# Nanobody variants against a DUF2493 protein

A tryptophan projects from a helix of the DUF2493 domain-containing protein of Aquabacterium olei, at the site addressed here with a nanobody. All structures and binding effects described below were computed, and none was measured.

Target sequence: MRVLVCGGLEADDQHAVFHALDLVLTRYQVTVLIHGAARGADTLADQWAVARGIERQVFPVPPEQWERVGLAASPLRNTRMLVAGRPDALVAFPGGPGTEDMVNQARVAGLPVWRPYG

Starting nanobody: QVQLQESGGGLVQAGGSLRLSCAASGNIFSIIAEGWYRQAPGKEREFVAGIDDGGSISYADSVKGRFTISRDNAKNTVYLQMNSLKPEDTAVYYCAVLTLSPRDRSRERQYWGQGTQVTVSS

This is the structural model for those sequences.
């Protein structure tokens, strides 16, 4: 199972992020953790994957995209995580407009979305 | 609508430092990404540094290790700390923000500041 994670800068609760992702492991074999290299939830999820020996696929915004398409490079990174990352599910931690963009794109693509903390 | 106010430009000797500021007001809670661009005379505008609301940061190769982008959420202000300045960094620097409706990507809007001149003398 390929799991995509998103969430905001306020995800400073390692226990909460690890707990939710460990619950996914009780039901599924997670083969890849996918995230956008943001601070907050992405960083904690990355640490979780390392601690659990799970492969990571990381999607930073490349500098050339910021030049080519401007600041739209950020939400386009969310699109790339869906198209190239091919996740089976999204775990969305609380966040701002970037998190809501990721959730909306996932829902339009028919991806299951779990929001463990709302 | 978002309004941007840039400050901090000026004349500095090579090797010096400047800190640019971009204060945002208006519909700031829709801002998904912010950044700095620059345009030297006779050249196309180029990307310098970007930051999104999740804290993802990117730099152009030409400024990596010398420039730092940061955000003060309490002041709704994005900064560009420019260290080890070179004459090649001489340009008008523009702050930019992107607003996005999560439910309607056709309502994407990019706003630009008026620009602030940075001049690095040898």
């Amino acid at each position: 199972m390929r799991v995509l994670v998103c969430g905001g800068l306020e995800a400073d609760d390692q226990h909460a992020v690890f707990h939710a992702l460990d619950l996914v492991l009780t039901r599924y074999q997670v083969t890849v953790l996918i995230h956008g290299a943001a601070r907050g939830a992405d960083t904690l999820a990355d640490q979780w994957a390392v601690a659990r020996g799970i492969e990571r696929q990381v999607f930073p915004v490349p500098p050339e995209q910021w030049e080519r398409v401007g600041l739209a490079a950020s939400p386009l990174r969310n699109t790339r995580m869906l198209v190239a990352g091919r996740p089976d599910a999204l775990v969305a931690f609380p966040g701002g407009p970037g998190t809501e963009d990721m959730v909306n794109q996932a829902r339009v693509a028919g991806l299951p979305v779990w929001r463990p903390y709302g | 609508q978002v309004q941007l106010q840039e400050s901090g430009g000026g004349l500095v000797q090579a090797g010096g430092s400047l800190r640019l500021s971009c204060a945002a007001s208006g519909n700031i809670f829709s801002i998904i990404a912010e950044g700095w661009y620059r345009q030297a005379p006779g050249k196309e505008r180029e990307f310098v540094a970007g930051i999104d609301d999740g804290g993802s940061i990117s730099y152009a190769d030409s400024v990596k290790g010398r420039f730092t982008i940061s955000r003060d959420n309490a002041k709704n202000t994005v900064y560009l700390q420019m260290n080890s300045l070179k004459p090649e960094d001489t340009a008008v620097y523009y702050c930019a923000v992107l607003t996005l409706s999560p439910r309607d990507r056709s309502r994407e809007r990019q706003y630009w500041g008026q620009g602030t001149q940075v001049t690095v003398s040898s």

Residues are numbered sequentially along each chain, without an antibody numbering scheme. Every change was made in the binder, and each mutant was built on and compared with the incumbent, the best design up to that point.

## 1. D53L/R105F

D53 in CDR2 lay against target P97 and hydrogen-bonded to the backbone of target G98, while R105 in CDR3 formed a salt bridge with target D101. Predicted affinity following D53L/R105F turned out far lower. The mutant could not be placed reliably on the target. Neither hydrophobic replacement could make the original polar interactions, although their separate costs were unknown.

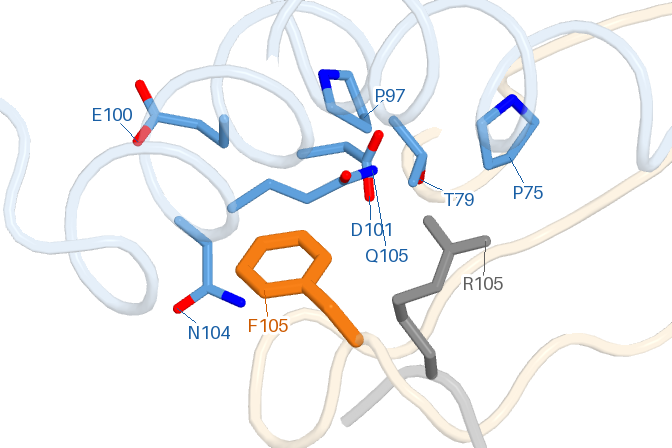
R105F near target E100, D101 and N104, with the old side chain gray, the new one orange and target residues blue. Throughout, dashed lines are the polar contacts of just the one model drawn; the discussion ignores those that don't recur across predictions.

## 2. G55S

G55 in CDR2 only grazed target L9 and R39. With G55S, the binder ranked below the incumbent in predicted binding. The serine touched and hydrogen-bonded to target R39, so the contacts did not explain the loss. The loop may have needed the backbone freedom of glycine.

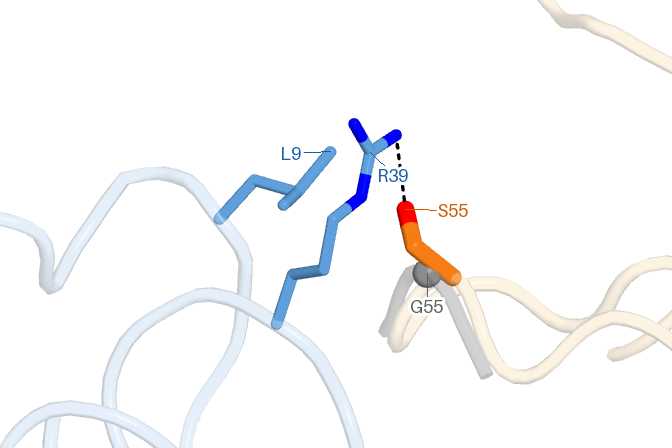
G55S beside target L9 and R39.

## 3. I31L/V97L

I31 in CDR1 and V97 in CDR3 made marginal contact with target P97 and L71, respectively. I31L/V97L appeared detrimental to modelled binding. Both leucines remained marginal, while binder I32, L98 and L100 lost contact with target G98, P75 and D101, respectively. Removing β-branched side chains may have shifted the neighboring loop residues.

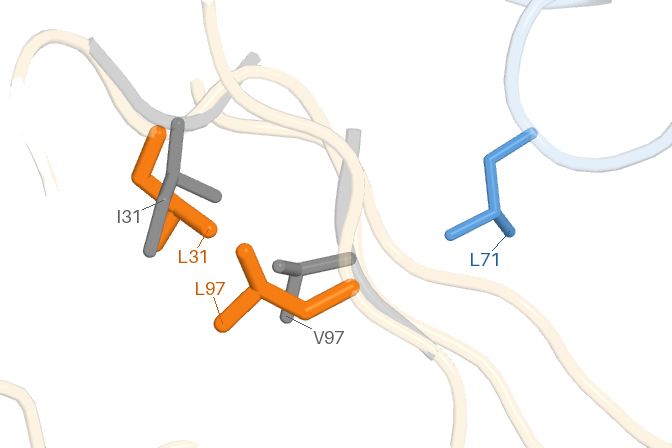
I31L/V97L, shown with target L71.

## 4. S58Y/R105P

S58 in CDR2 rested against the target tryptophan, W66, and R105 was paired with target D101. As a result of S58Y/R105P, predicted affinity increased greatly, and this mutant became the incumbent.

Y58 spanned target P63, W66 and E67 and hydrogen-bonded to E67, whereas P105 gave up the salt bridge and only brushed target N104. Binder A33 moved from target W66 to L71, and binder F47 from target E67 to G70 and L71. An aromatic ring with a hydroxyl plausibly suited this partly nonpolar, partly acidic helix face, but the proline might also have helped by stiffening CDR3.

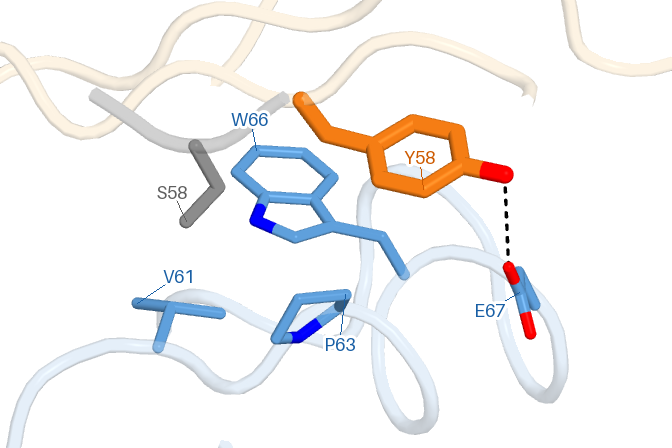
S58Y among target V61, P63, W66 and E67.

## 5. S106T

S106 in CDR3 had no persistent contact with the target. Compared with the incumbent, S106T produced about equivalent predicted binding and was not retained. The threonine also stayed clear of the target, presumably leaving its extra methyl group with nothing to engage.

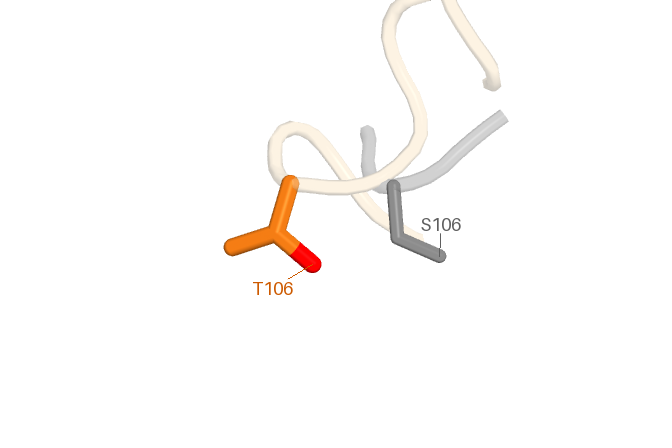
S106T, with no target residue close enough to be drawn.

## 6. E108L

E108 in CDR3 lay at the fringe of target A72 and P75. E108L was predicted to favor complex formation and was carried forward.

The leucine settled against target P75, binder L100 reached target P97, and the backbone of binder P105 hydrogen-bonded to target N104. Binder D52 lost its salt bridge to target R77, and binder L98 its contact with target A72. A nonpolar side chain probably suited the proline ring better than a carboxylate, which is costly to strip of water.

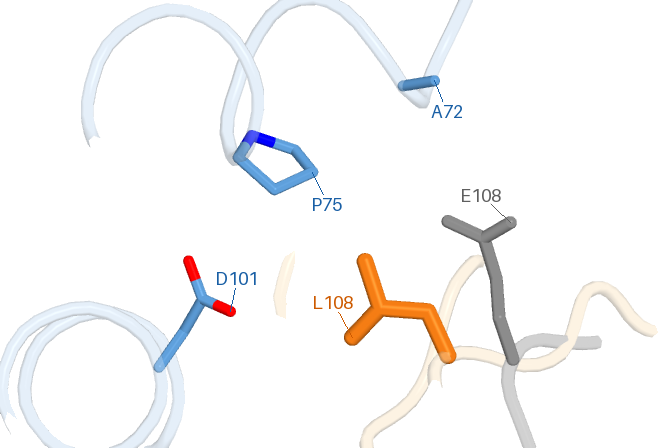
E108L near target A72, P75 and D101.

## 7. S30G/E34M

In CDR1, S30 skimmed target P97 and E34 skimmed target L71. Computed affinity following S30G/E34M turned out higher, and both changes entered the incumbent.

Both new residues remained peripheral, and binder D53 exchanged contact with target P97 for G96. These contacts did little to explain the gain. Removing a charge near a leucine, or freeing the loop backbone, could have contributed.

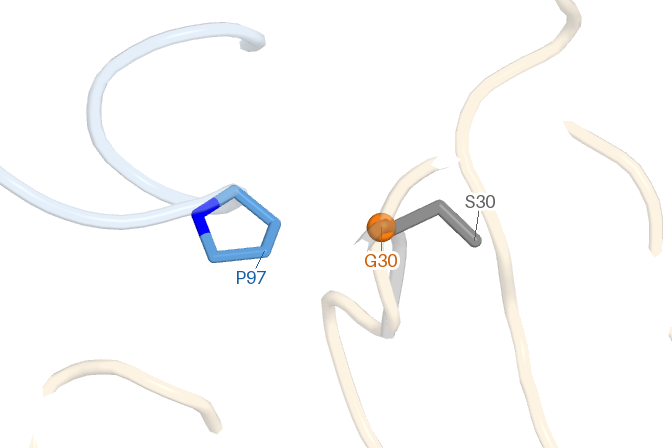
S30G beside target P97.

## 8. A96Y

A96, at the base of CDR3, scarcely reached target L71. With A96Y, the binder was predicted to rank far below the incumbent. The tyrosine contacted target L71, but binder D52 lost its packing against target W66 and S74, and binder I32 parted from target D101. The large ring probably displaced the surrounding interface.

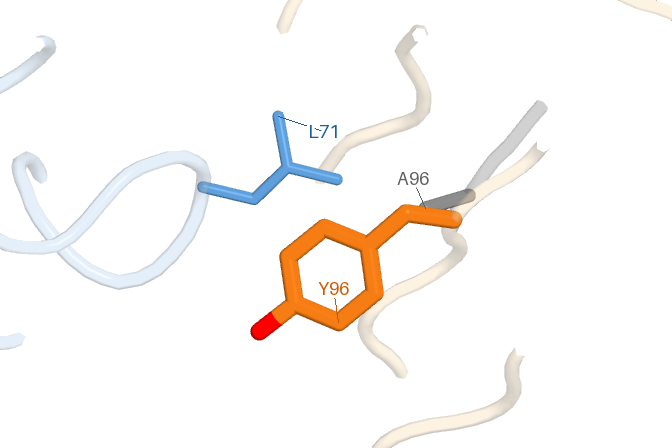
A96Y beside target L71.

## 9. I32L

I32 in CDR1 lay against target P97 and D101. I32L appeared inconsequential for predicted binding, and isoleucine was kept. Leucine contacted only P97 of that pair, and binder D53 lost contact with target G96. Similar nonpolar bulk seemed sufficient despite the different branching.

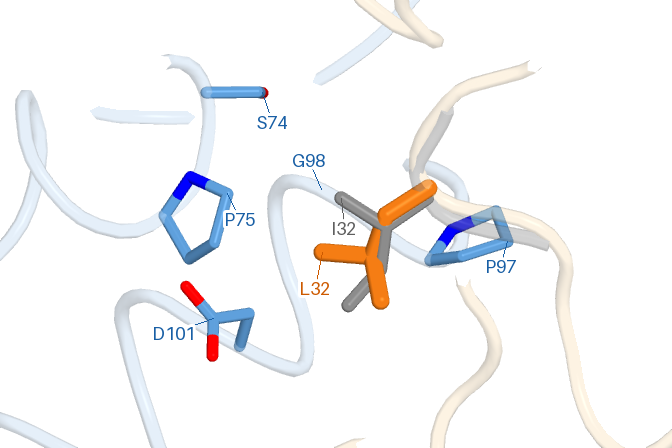
I32L near target P97, G98 and D101.

## 10. G30S/Q110F

G30 was only just in contact with target P97, as was Q110 in CDR3 with target L71. As a result of G30S/Q110F, expected affinity fell sharply.

The restored serine remained peripheral. F110 and binder Y37 both met target L71, while binder D53 moved from target G96 and G98 to P97. Added bulk near L71 may have shifted the binder, though the loss of glycine could also have mattered.

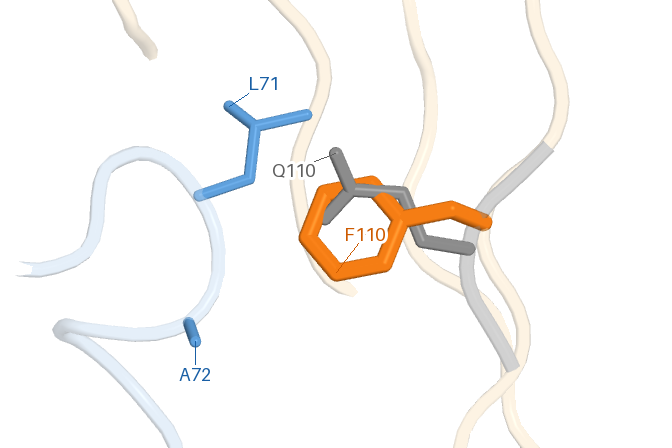
Q110F beside target L71 and A72.

## 11. G35I/Y58I

G35 in CDR1 lightly touched target L71, and Y58 covered target P63, W66 and E67. Relative to the incumbent, G35I/Y58I produced much looser modelled binding.

I58 kept P63 and W66 but lost E67 and its hydrogen bond. I35 pressed against target W66, G70 and L71, while binder A33 lost L71 and binder F47 lost G70. The isoleucine at 35 may have taken up space that the target needed.

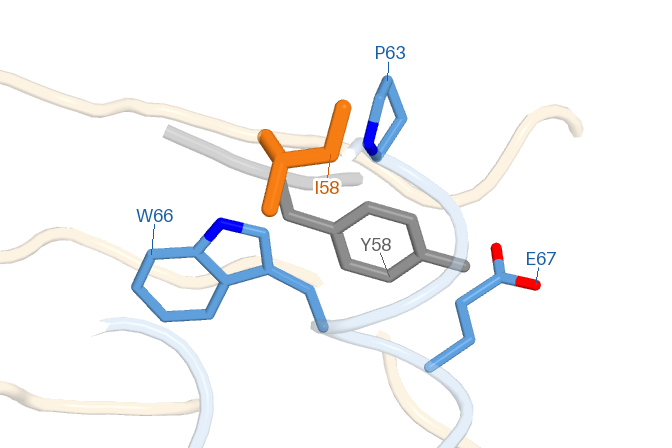
Y58I near target P63, W66 and E67.

## 12. G50D/Y58N

G50 in CDR2 sat at the edge of target W66, and Y58 lay along target P63, W66 and E67. G50D/Y58N was predicted to disfavor complex formation strongly.

N58 touched and hydrogen-bonded to W66 alone. D50 met target L71, and binder F47 lost target G70 and L71. A carboxylate against a leucine and reduced coverage of the helix were both plausible costs.

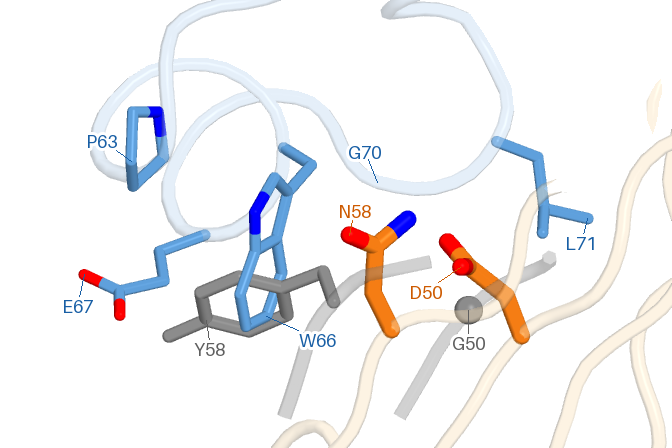
G50D/Y58N near target P63, W66, E67, G70 and L71.

## 13. I32S

The incumbent's I32 bridged target P97 and D101. Predicted affinity following I32S turned out lower. Serine retained P97, but binder D53 lost its packing against target G96 and G98, and binder L100 lost target D101. Since leucine had been tolerated, the position probably needed nonpolar bulk to support its neighbors.

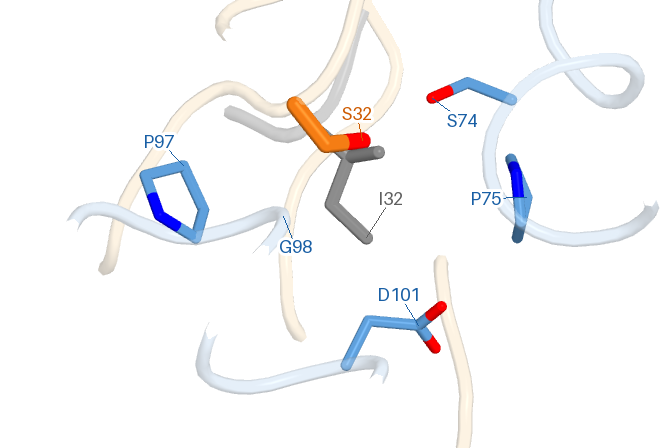
I32S near target P97, G98 and D101.

## 14. I32V/Y58S

I32 contacted target P97 and D101, and Y58 contacted target P63, W66 and E67. With I32V/Y58S, the binder fell below the incumbent in predicted binding.

V32 kept only P97. S58 touched W66 and hydrogen-bonded to the backbone of P63 but did not reach E67, and binder F47 lost target L71. Both shorter side chains covered less of the target, and either could have been responsible. The decline was milder than in mutants 11 and 12, hinting that their glycine replacements had carried a cost of their own.

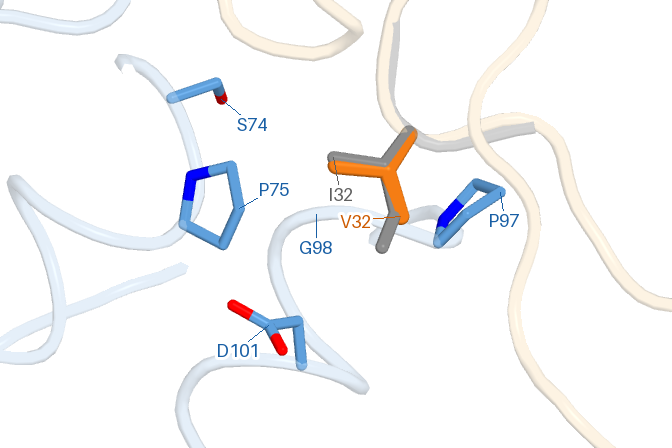
I32V near target P97, G98 and D101.

## 15. G30L/G50V

G30 and G50 made only glancing contact with target P97 and W66, respectively. G30L/G50V appeared highly detrimental to computed binding.

L30 remained peripheral. V50 met target W66 and L71, and binder Y37 and F47 formed new hydrogen bonds, but F47 again lost target G70 and L71. That this happened with both valine and aspartate at 50 suggested a lack of room, although neither was tested alone.

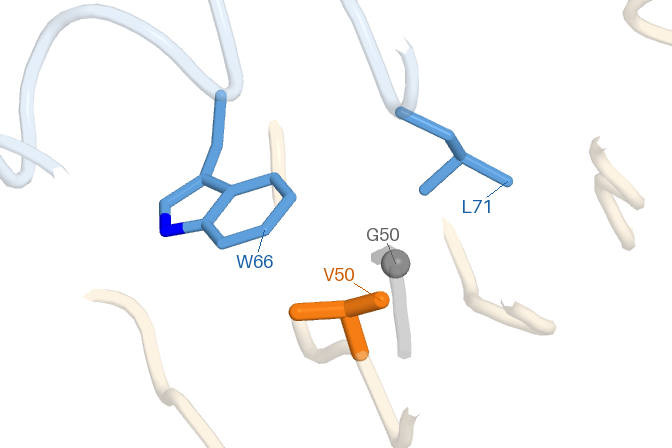
G50V beside target W66 and L71.

## 16. D53F/S106W

D53 lay against target G96 and G98 and hydrogen-bonded to the G98 backbone, while S106 now grazed target V108. As a result of D53F/S106W, predicted affinity decreased.

F53 touched target P97 without the hydrogen bond, and W106 reached target N104 and V108. As in mutant 1, a hydrophobic residue at 53 could not satisfy the exposed backbone, a possible cause that the accompanying change left unproven.

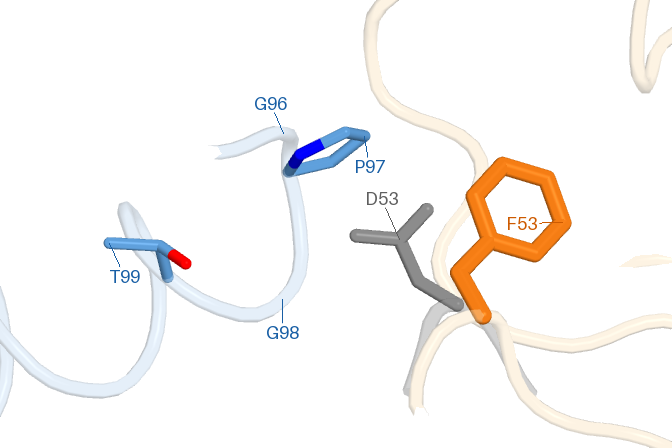
D53F beside target G96, P97, G98 and T99.

## The resulting design and the target's preferences

The best design was mutant 7, which carried S30G/E34M/S58Y/R105P/E108L. Its interface was modelled with confidence, and its predicted binding was far better than that of the starting nanobody.

Final sequence: QVQLQESGGGLVQAGGSLRLSCAASGNIFGIIAMGWYRQAPGKEREFVAGIDDGGSIYYADSVKGRFTISRDNAKNTVYLQMNSLKPEDTAVYYCAVLTLSPRDPSRLRQYWGQGTQVTVSS

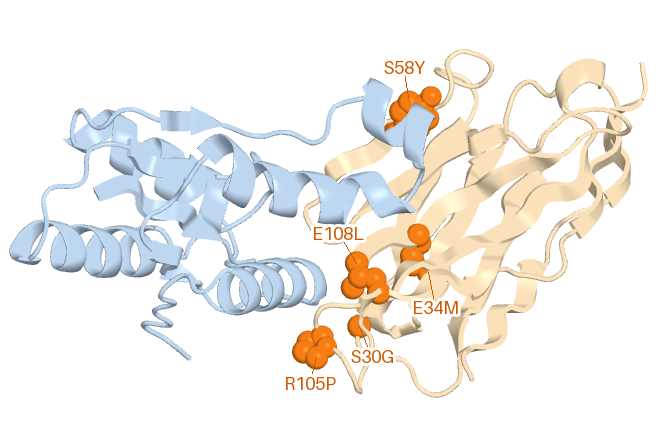
The final complex, with the target pale blue, the binder pale orange and side chains that differ from the start as orange spheres.

The predictions favored a binder that covered target P63, W66 and E67 with a tyrosine at 58, while binder F47 and A33 met target L71. They favored leucine over glutamate at 108, joining binder L98 against target P75, and isoleucine or leucine at 32, sharing target P97 with binder L100. Polar anchoring in the final model came largely from CDR2, where D52 engaged target S74 and R77, D53 the backbone of target G98, and G54 that of target R39. Proline at 105 served without the original salt bridge.

The predictions argued against serine at 32 or 55 and tyrosine at 96. With less certainty, because the changes came in pairs, they also disfavored hydrophobic residues at 53, phenylalanine at 110 and replacement of the glycines at 30, 35 and 50. Above all, they favored leaving room for target W66 and L71, since larger side chains there repeatedly gained local contacts while established ones were lost.